# Designing a nanobody against a putative Se/S carrier protein

The target is a putative Se/S carrier protein-like domain-containing protein from Fretibacterium, possibly represented here by a single domain.

Target sequence: MSESTGARHYVLFPDVKNAQSLYELMKAAGVRCTFAPTPREADRCCGLAVLYQDAGERGRIERMAAENGVQVLRFFDGATGDPDRMKFC

Starting nanobody: QVQLVEYGGGSVQAGGYLRLSCVASGSISSFNAMGWYRQAPGKERELVASIFLGINTIYADSVKGRFTISRDNAKNTVYLQMNSLKPEDTAVYYCAAEDHHYDYYDYWGQGTQVTVSS

The two are predicted to dock like this:
Amino acid sequence: MSESTGARHYVLFPDVKNAQSLYELMKAAGVRCTFAPTPREADRCCGLAVLYQDAGERGRIERMAAENGVQVLRFFDGATGDPDRMKFC
Amino acid sequence: QVQLVEYGGGSVQAGGYLRLSCVASGSISSFNAMGWYRQAPGKERELVASIFLGINTIYADSVKGRFTISRDNAKNTVYLQMNSLKPEDTAVYYCAAEDHHYDYYDYWGQGTQVTVSS
Repeated sequence: MSESTGARHYVLFPDVKNAQSLYELMKAAGVRCTFAPTPREADRCCGLAVLYQDAGERGRIERMAAENGVQVLRFFDGATGDPDRMKFC
Repeated sequence: QVQLVEYGGGSVQAGGYLRLSCVASGSISSFNAMGWYRQAPGKERELVASIFLGINTIYADSVKGRFTISRDNAKNTVYLQMNSLKPEDTAVYYCAAEDHHYDYYDYWGQGTQVTVSS
């Protein structure tokens, strides 16, 4: 079975612009991440989230956002599994 | 390696419409996301619209209700229907694709110019 490693780690945003900004900073810094639809269980949704692989990167991601004026709603850890099976906003 | 080529750019008057196509040289059915970005001179590149595996679509606030992204996996093509165009939509539009597995941007097109005159 192909599966994601561990729980899914999301950064949630108030809008698409902030999601894009942090995503590009994370990519430039070598943080493994991808765009994802915001999972429905997160209970807040601009529609676009950033999914990152390594839970240990959270502190680095928080610093990137703070240092670059990117607005983050919150960090959210979702259920493990195939994103195709998840309900999304 | 997959190559992406944009078609359909051009000049139109405000209120007009254009349909952009992004044709991939290989299968797009497994990409995590495909999308359209735009960049006007002197401005940062911005995400315009994304489509994920299947049916999830996301739009920048500035284009919601006017632009529609769609994909046709059989033709390896992603479309951007742009209605009610405004001068501020003038930009080079780029198609991009993101493979899954937490990778960097894998593929980008060369861009197509869209110019909207008042």

The site spans a target helix bearing Gln20, Tyr23 and Lys27, and strands bearing Thr34, Phe35, Pro37 and Leu48. Numbering runs sequentially along each chain, without an antibody scheme.

All structures and outcomes here come from computation, not measurement. Each variant is made from, and compared with, the template: the best design so far. Changes always refer to the binder.

## 1. What does Glu98Arg do?

Result: Predicted affinity falls sharply. In the template, CDR3's Glu98 hydrogen-bonds to target Tyr23, Thr34 and the Phe35 backbone. With arginine, the model finds no reliable pose. A longer, positive side chain probably cannot replace glutamate as a hydrogen-bond acceptor.

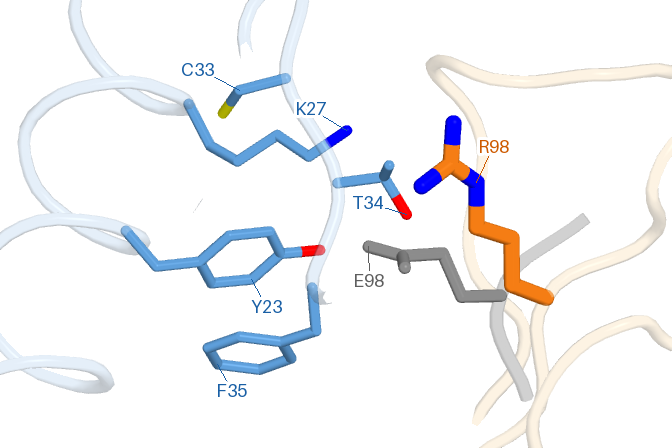
Glu98Arg overlaid on the template's pose, with the old side chain gray, the new one orange, and target Tyr23, Thr34 and Phe35 among those in blue. Only one of the repeated predictions is pictured each time, with dashes for its possible hydrogen bonds; a bond that most other predictions lack is treated as absent in the text.

## 2. How does Ala33Tyr + Asn56Glu + His101Ser fare?

Result: Predicted binding is reduced. In the template, Ala33 (CDR1) has no stable contact, Asn56 (CDR2) rests against target Pro37, and His101 (CDR3) makes a backbone hydrogen bond to target Arg32. The variant's placement is uncertain, and no single change can be blamed.

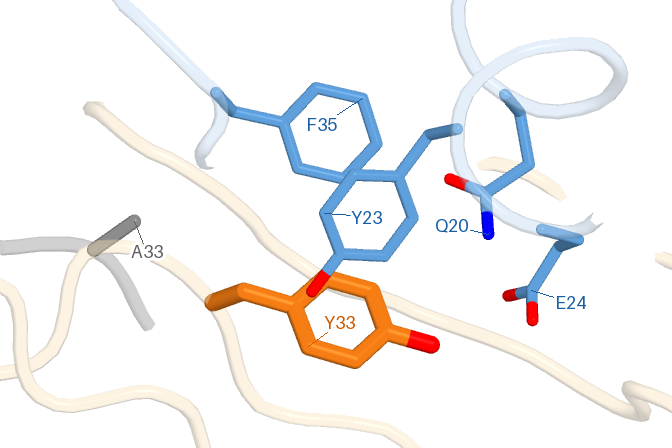
Ala33Tyr with target Gln20, Tyr23, Glu24 and Phe35.

## 3. What follows from Asn32Tyr + Leu53Asn + Tyr105Trp?

Result: This variant is far less likely to bind, by the model. Binder Asn32 originally hydrogen-bonds to target Thr34 and the Phe35 backbone, while binder Leu53 has no lasting contact and Tyr105 only grazes target Lys27. No dependable pose emerges, possibly because bulky tyrosine cannot reproduce asparagine's bonds.

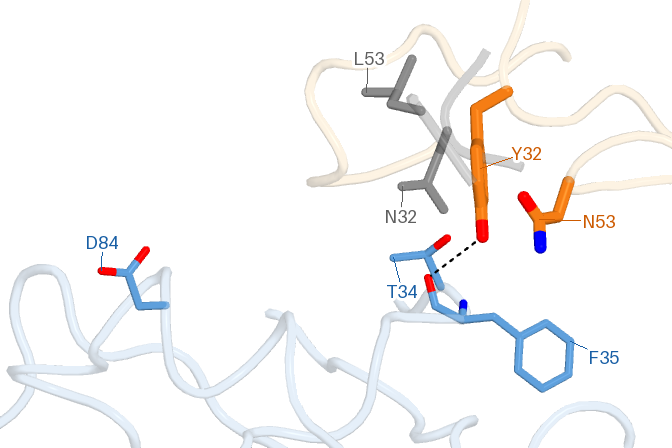
Asn32Tyr and Leu53Asn with target Thr34, Phe35 and Asp84.

## 4. What happens with Tyr102Thr?

Result: Predicted binding is essentially unchanged, and the template stays. CDR3's Tyr102 lies against target Arg32 to Thr34 and Leu51 to Gln53. Threonine keeps none of this, and binder Tyr104 also leaves target Gly30. Despite its broad contact, the ring at 102 apparently contributes little.

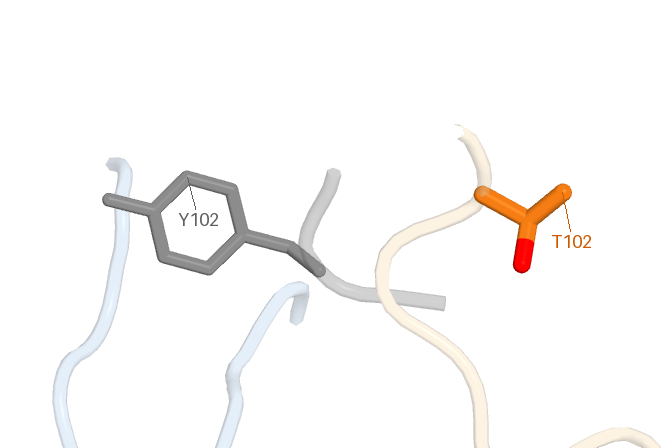
Tyr102Thr, with the template overlaid on the new pose and no target residue close enough to draw.

## 5. What about Phe52Trp + Leu53Gln?

Result: The pair is expected to reduce affinity greatly. CDR2's Phe52 sits on a hydrophobic patch of target Phe35, Ala36, Pro37 and Leu48, whereas binder Leu53 has no regular partner. The variant cannot be placed reliably. Tryptophan may fit the patch poorly, though its effect is not isolated.

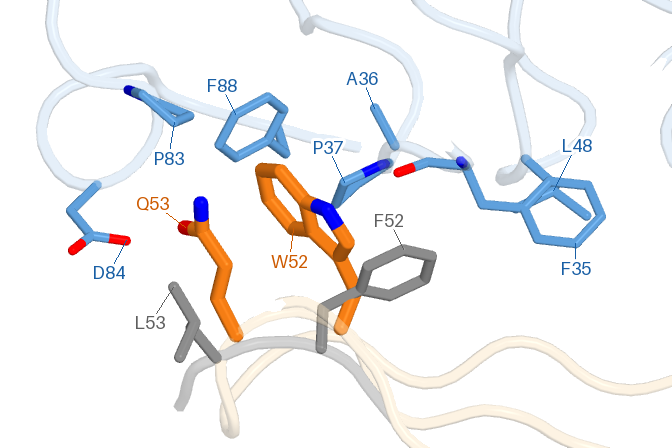
Phe52Trp and Leu53Gln on the template's pose, near target Phe35, Pro37 and Leu48.

## 6. How does Ile58Ser + Tyr105Ser compare?

Result: Predicted affinity drops steeply. In the template, CDR2's Ile58 nestles against target Gly47 and Leu48, and CDR3's Tyr105 brushes target Lys27. The variant has no convincing pose, perhaps because small, polar serine gives up isoleucine's hydrophobic contact.

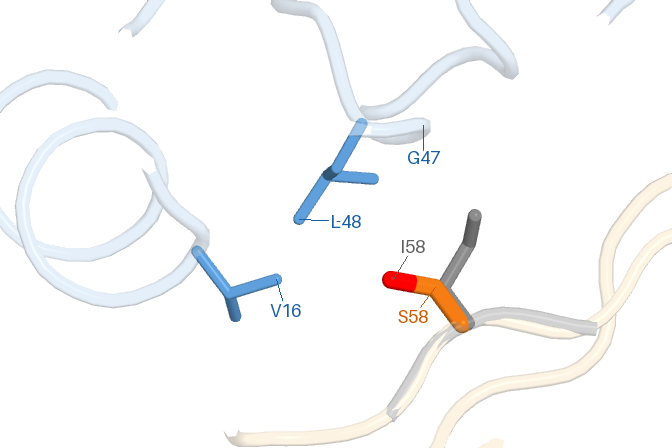
Ile58Ser on the template's pose, with target Val16, Gly47 and Leu48.

## 7. What does Phe52Tyr + Tyr102Leu do?

Result: Predicted binding is greatly reduced. Both original rings lie on the target's strands, and the variant's position is unresolved. Since threonine is tolerated at 102, suspicion falls on the hydroxyl added at 52, facing the hydrophobic patch, although leucine could also matter.

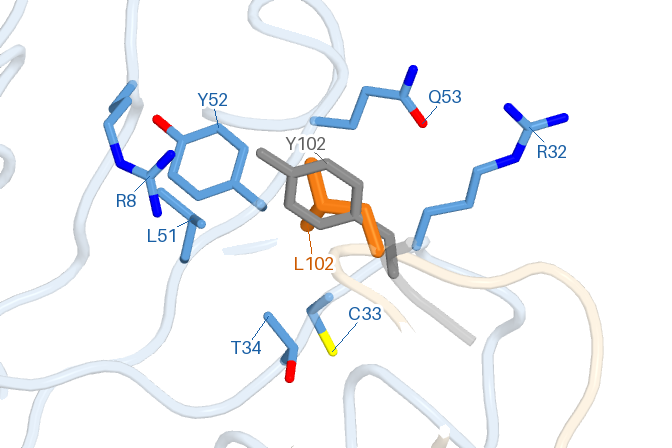
Tyr102Leu with target Arg32, Thr34, Leu51 and Gln53.

## 8. What comes of Glu98Leu + Tyr102Ala + Tyr105Phe?

Result: By the model, binding becomes much less likely. These CDR3 changes remove the carboxylate that bonds to target Tyr23 and Thr34, the ring on the strands, and a hydroxyl from the residue grazing target Lys27. No trustworthy pose remains, plausibly because leucine's side chain cannot hydrogen-bond.

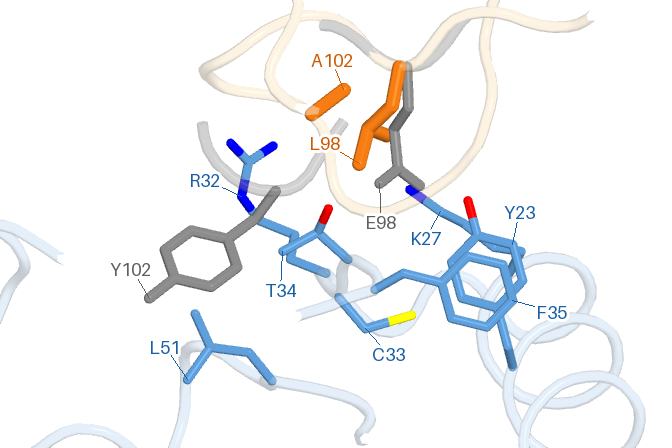
Tyr102Ala and Glu98Leu on the template's pose, near target Tyr23, Arg32 and Thr34.

## 9. How does Asn56Glu + Glu98Ser fare?

Result: Predicted affinity falls a long way. The original residues meet target Pro37 and the Tyr23–Thr34 region, respectively, but the variant finds no clear placement. Serine is polar, yet may be too short to reach glutamate's partners. The new charge at 56 could also contribute.

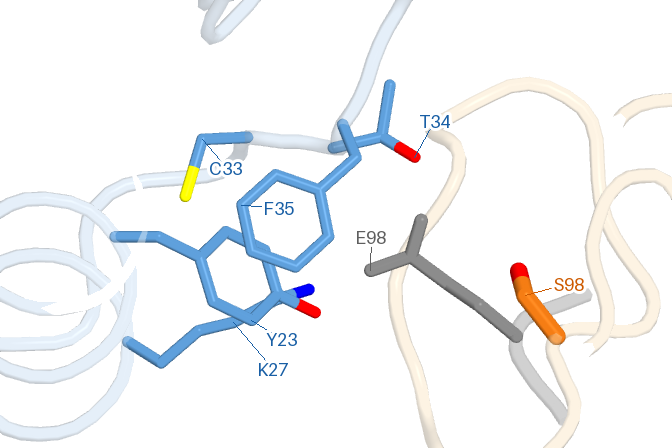
Glu98Ser on the template's pose, with target Tyr23, Thr34 and Phe35.

## 10. What happens with Leu53Ser?

Result: Predicted affinity rises, and this variant becomes the template. Neither leucine nor serine at this CDR2 position touches the target consistently, so the contacts do not explain the gain.

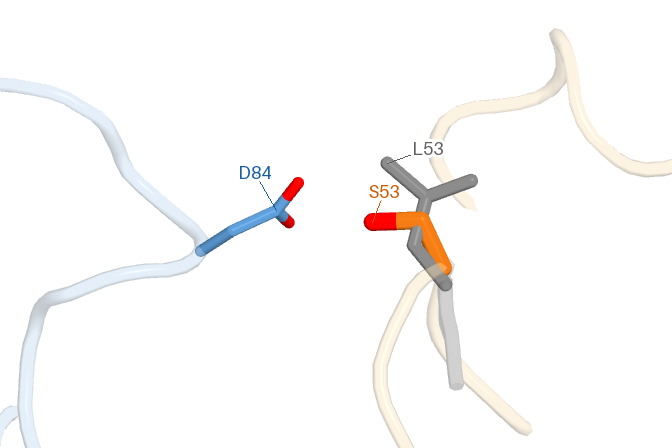
Leu53Ser with target Asp84.

## 11. What about Glu98Leu + Asp106Trp?

Result: The changes are expected to reduce affinity severely. In the template, CDR3's Asp106 joins Glu98 in hydrogen-bonding to target Tyr23 and forms a salt bridge with target Lys27. The variant lacks a reliable pose, suggesting that this polar region is poorly served when both acids become hydrophobic.

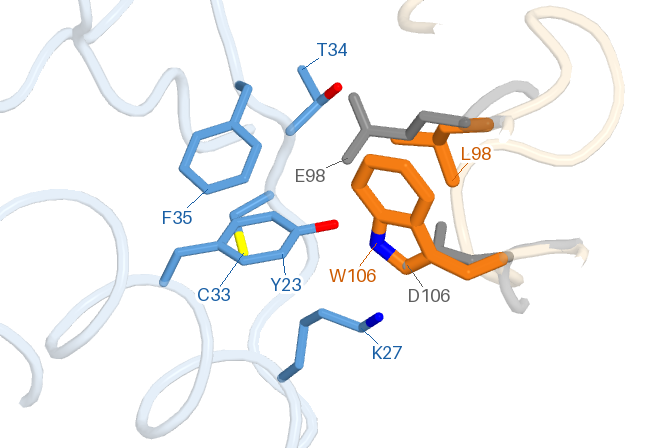
Glu98Leu and Asp106Trp on the template's pose, near target Tyr23, Lys27 and Thr34.

## 12. What follows from Asn32Tyr + Ser53Gly + Glu98Val?

Result: Predicted binding is sharply reduced. Binder Ser53 has no stable contact, but Asn32 and Glu98 both hydrogen-bond to target Thr34 and the Phe35 backbone. Disrupting that network may be why the model cannot settle on a pose.

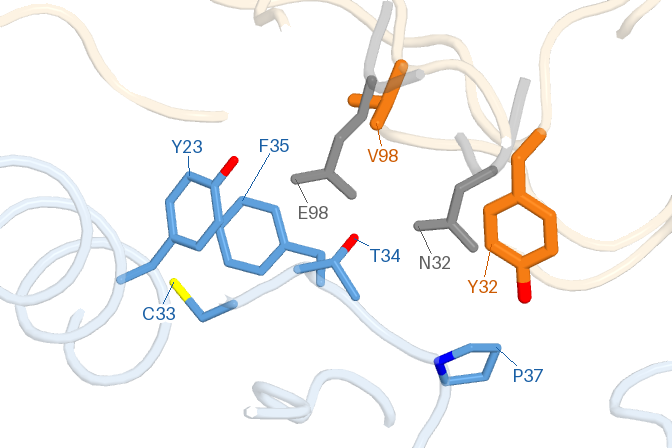
Asn32Tyr and Glu98Val on the template's pose, with target Tyr23, Thr34 and Phe35.

## 13. What does Phe31Leu do?

Result: Predicted affinity falls markedly. CDR1's Phe31 has no lasting target contact, yet replacing it shifts the pose. Binder Leu31 skims target Phe88, binder Met34 and Arg71 settle against that same residue, and binder Glu98 loses its hydrogen bond to target Tyr23. Phenylalanine may support the loop's shape.

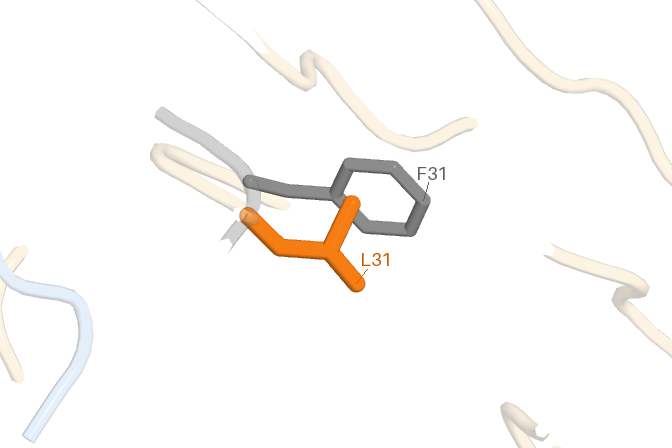
Phe31Leu, with no target residue close enough to draw.

## 14. How does Tyr104Asn compare?

Result: Predicted binding is about the same, so the template is kept. Both residues at this CDR3 position only brush target Lys27, which suggests little is lost or gained.

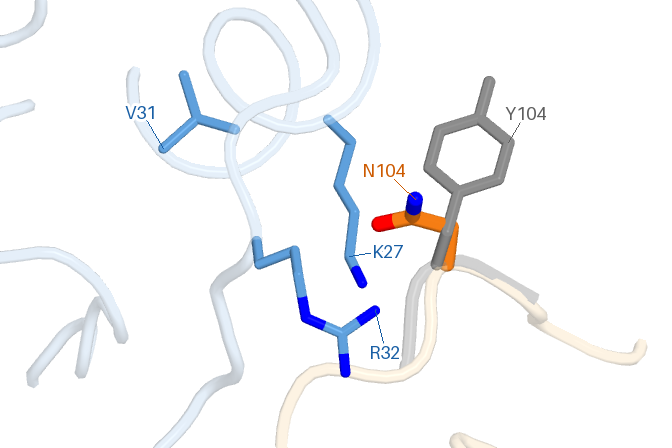
Tyr104Asn with target Lys27, Val31 and Arg32.

## 15. What comes of Tyr59Leu + Tyr104Phe?

Result: The pair is expected to enhance affinity, and both changes enter the template. CDR2's position 59 grazes target Val16 before and after. Position 104 goes from skimming target Lys27 to resting against target Gly30 and Arg32. Losing the hydroxyl may let the ring sit closer, but neither change is tested alone.

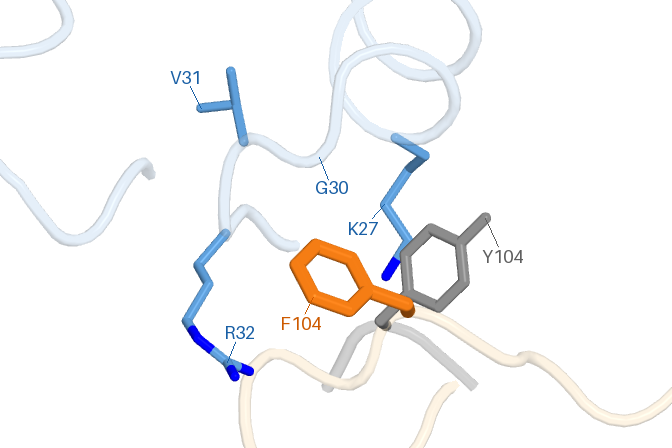
Tyr104Phe with target Lys27, Gly30, Val31 and Arg32.

## 16. How does Ala33Phe + Asp103Asn + Phe104Arg fare?

Result: Predicted binding is greatly improved, and all three changes are carried forward. Unlike alanine, binder Phe33 reaches target Phe35. Asn103 keeps the backbone hydrogen bond to target Lys27, while Arg104 gives up the contacts with target Gly30 and Arg32.

Elsewhere, binder Ile58 and Ala60 gain contact with target Pro37 and Val16, respectively, and binder Tyr102 leaves target Thr34. Fuller hydrophobic coverage may explain the gain, though credit belongs to the combination.

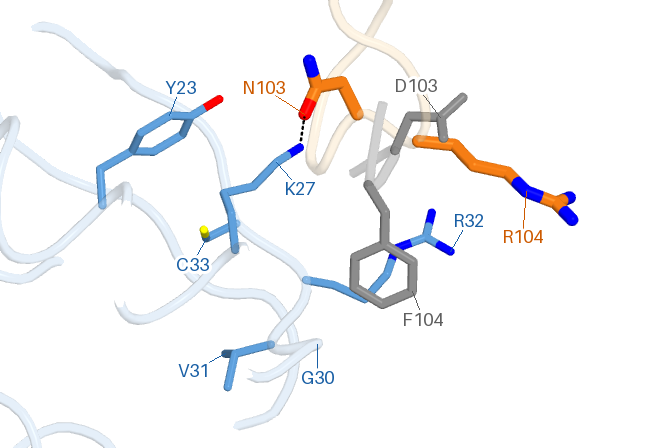
Asp103Asn and Phe104Arg with target Lys27, Gly30 and Arg32.

## 17. What happens with Ser50Asp + Phe52Gly + Tyr102Arg?

Result: This variant is much less likely to bind, by the model. It removes the rings covering the hydrophobic patch and the area around target Arg32, and adds a charge where CDR2's Ser50 grazes target Leu48. No credible pose results, possibly because the patch loses its nonpolar partner.

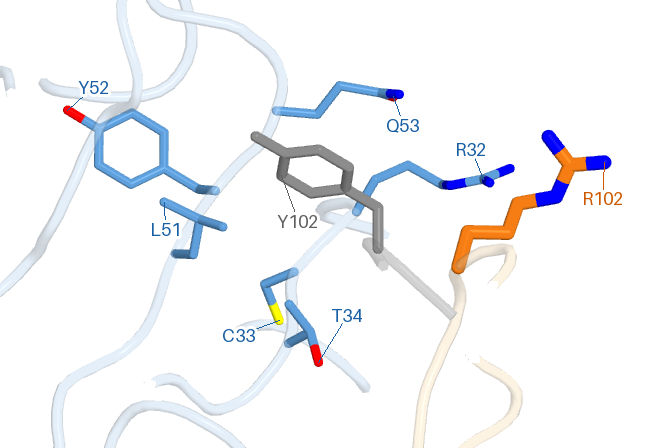
Tyr102Arg on the template's pose, near target Arg32, Leu51 and Gln53.

## 18. What about Tyr102Glu + Arg104Phe + Asp106Glu?

Result: Predicted binding is roughly unchanged, and the template stays. Glu102 loses tyrosine's strand contacts, while Phe104 gains contact with target Cys33, Thr34 and Gln53 and a backbone hydrogen bond to target Lys27. Position 106 trades its salt bridge with that lysine for a hydrogen bond to target Tyr23.

Binder Glu98 takes over the salt bridge, and binder Asn103 now bonds to target Arg32 instead of Lys27. These exchanges appear to cancel.

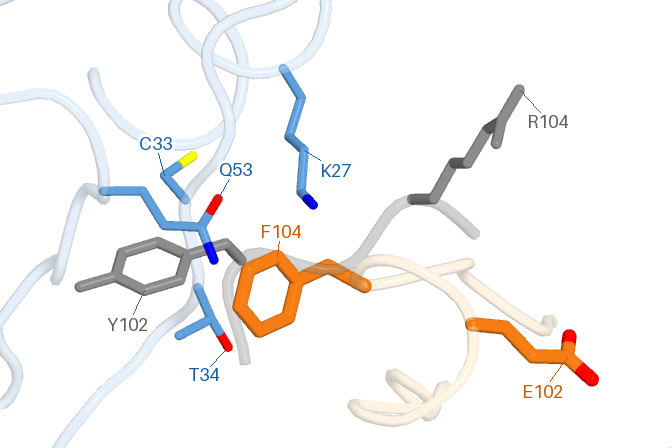
Tyr102Glu and Arg104Phe with target Lys27, Cys33, Thr34 and Gln53, the template overlaid on the new pose.

## What does this target want from a binder?

The best design is variant 16, with predicted binding far better than at the start. It carries Ala33Phe + Leu53Ser + Tyr59Leu + Asp103Asn + Tyr104Arg.

Final sequence: QVQLVEYGGGSVQAGGYLRLSCVASGSISSFNFMGWYRQAPGKERELVASIFSGINTILADSVKGRFTISRDNAKNTVYLQMNSLKPEDTAVYYCAAEDHHYNRYDYWGQGTQVTVSS

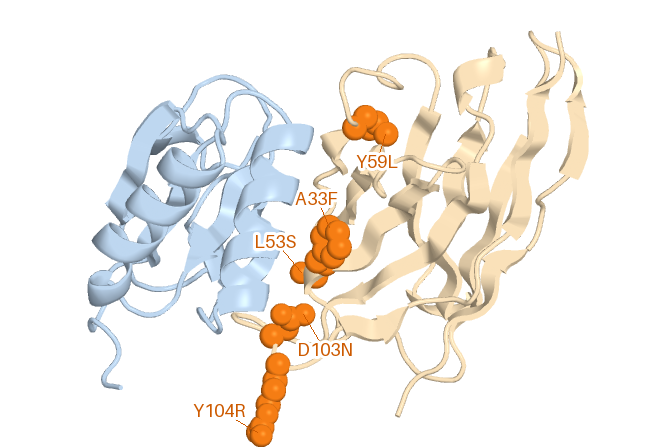
The final complex, with the target pale blue, the binder pale orange and side chains that differ from the start as orange spheres.

The predictions favor glutamate at binder position 98, hydrogen-bonded to target Tyr23 and Thr34, with another acid at 106 near target Tyr23 and Lys27. They also favor nonpolar cover over target Phe35, Pro37 and Leu48, supplied by binder Phe33, Phe52 and Ile58, although that evidence comes from combined changes. The binder's framework residues Tyr37, Arg45 and Leu47 meet the target helix at Gln20 but are untested.

In the binder, the model prefers serine to leucine at 53 and phenylalanine to leucine at 31, even without stable target contacts. Positions 102 and 104 accept quite different side chains.

The predictions argue against replacing Glu98 or Phe31, and suggest caution at Asn32, Phe52, Asn56 and Ile58: every variant altering one of these binder residues has lower predicted affinity.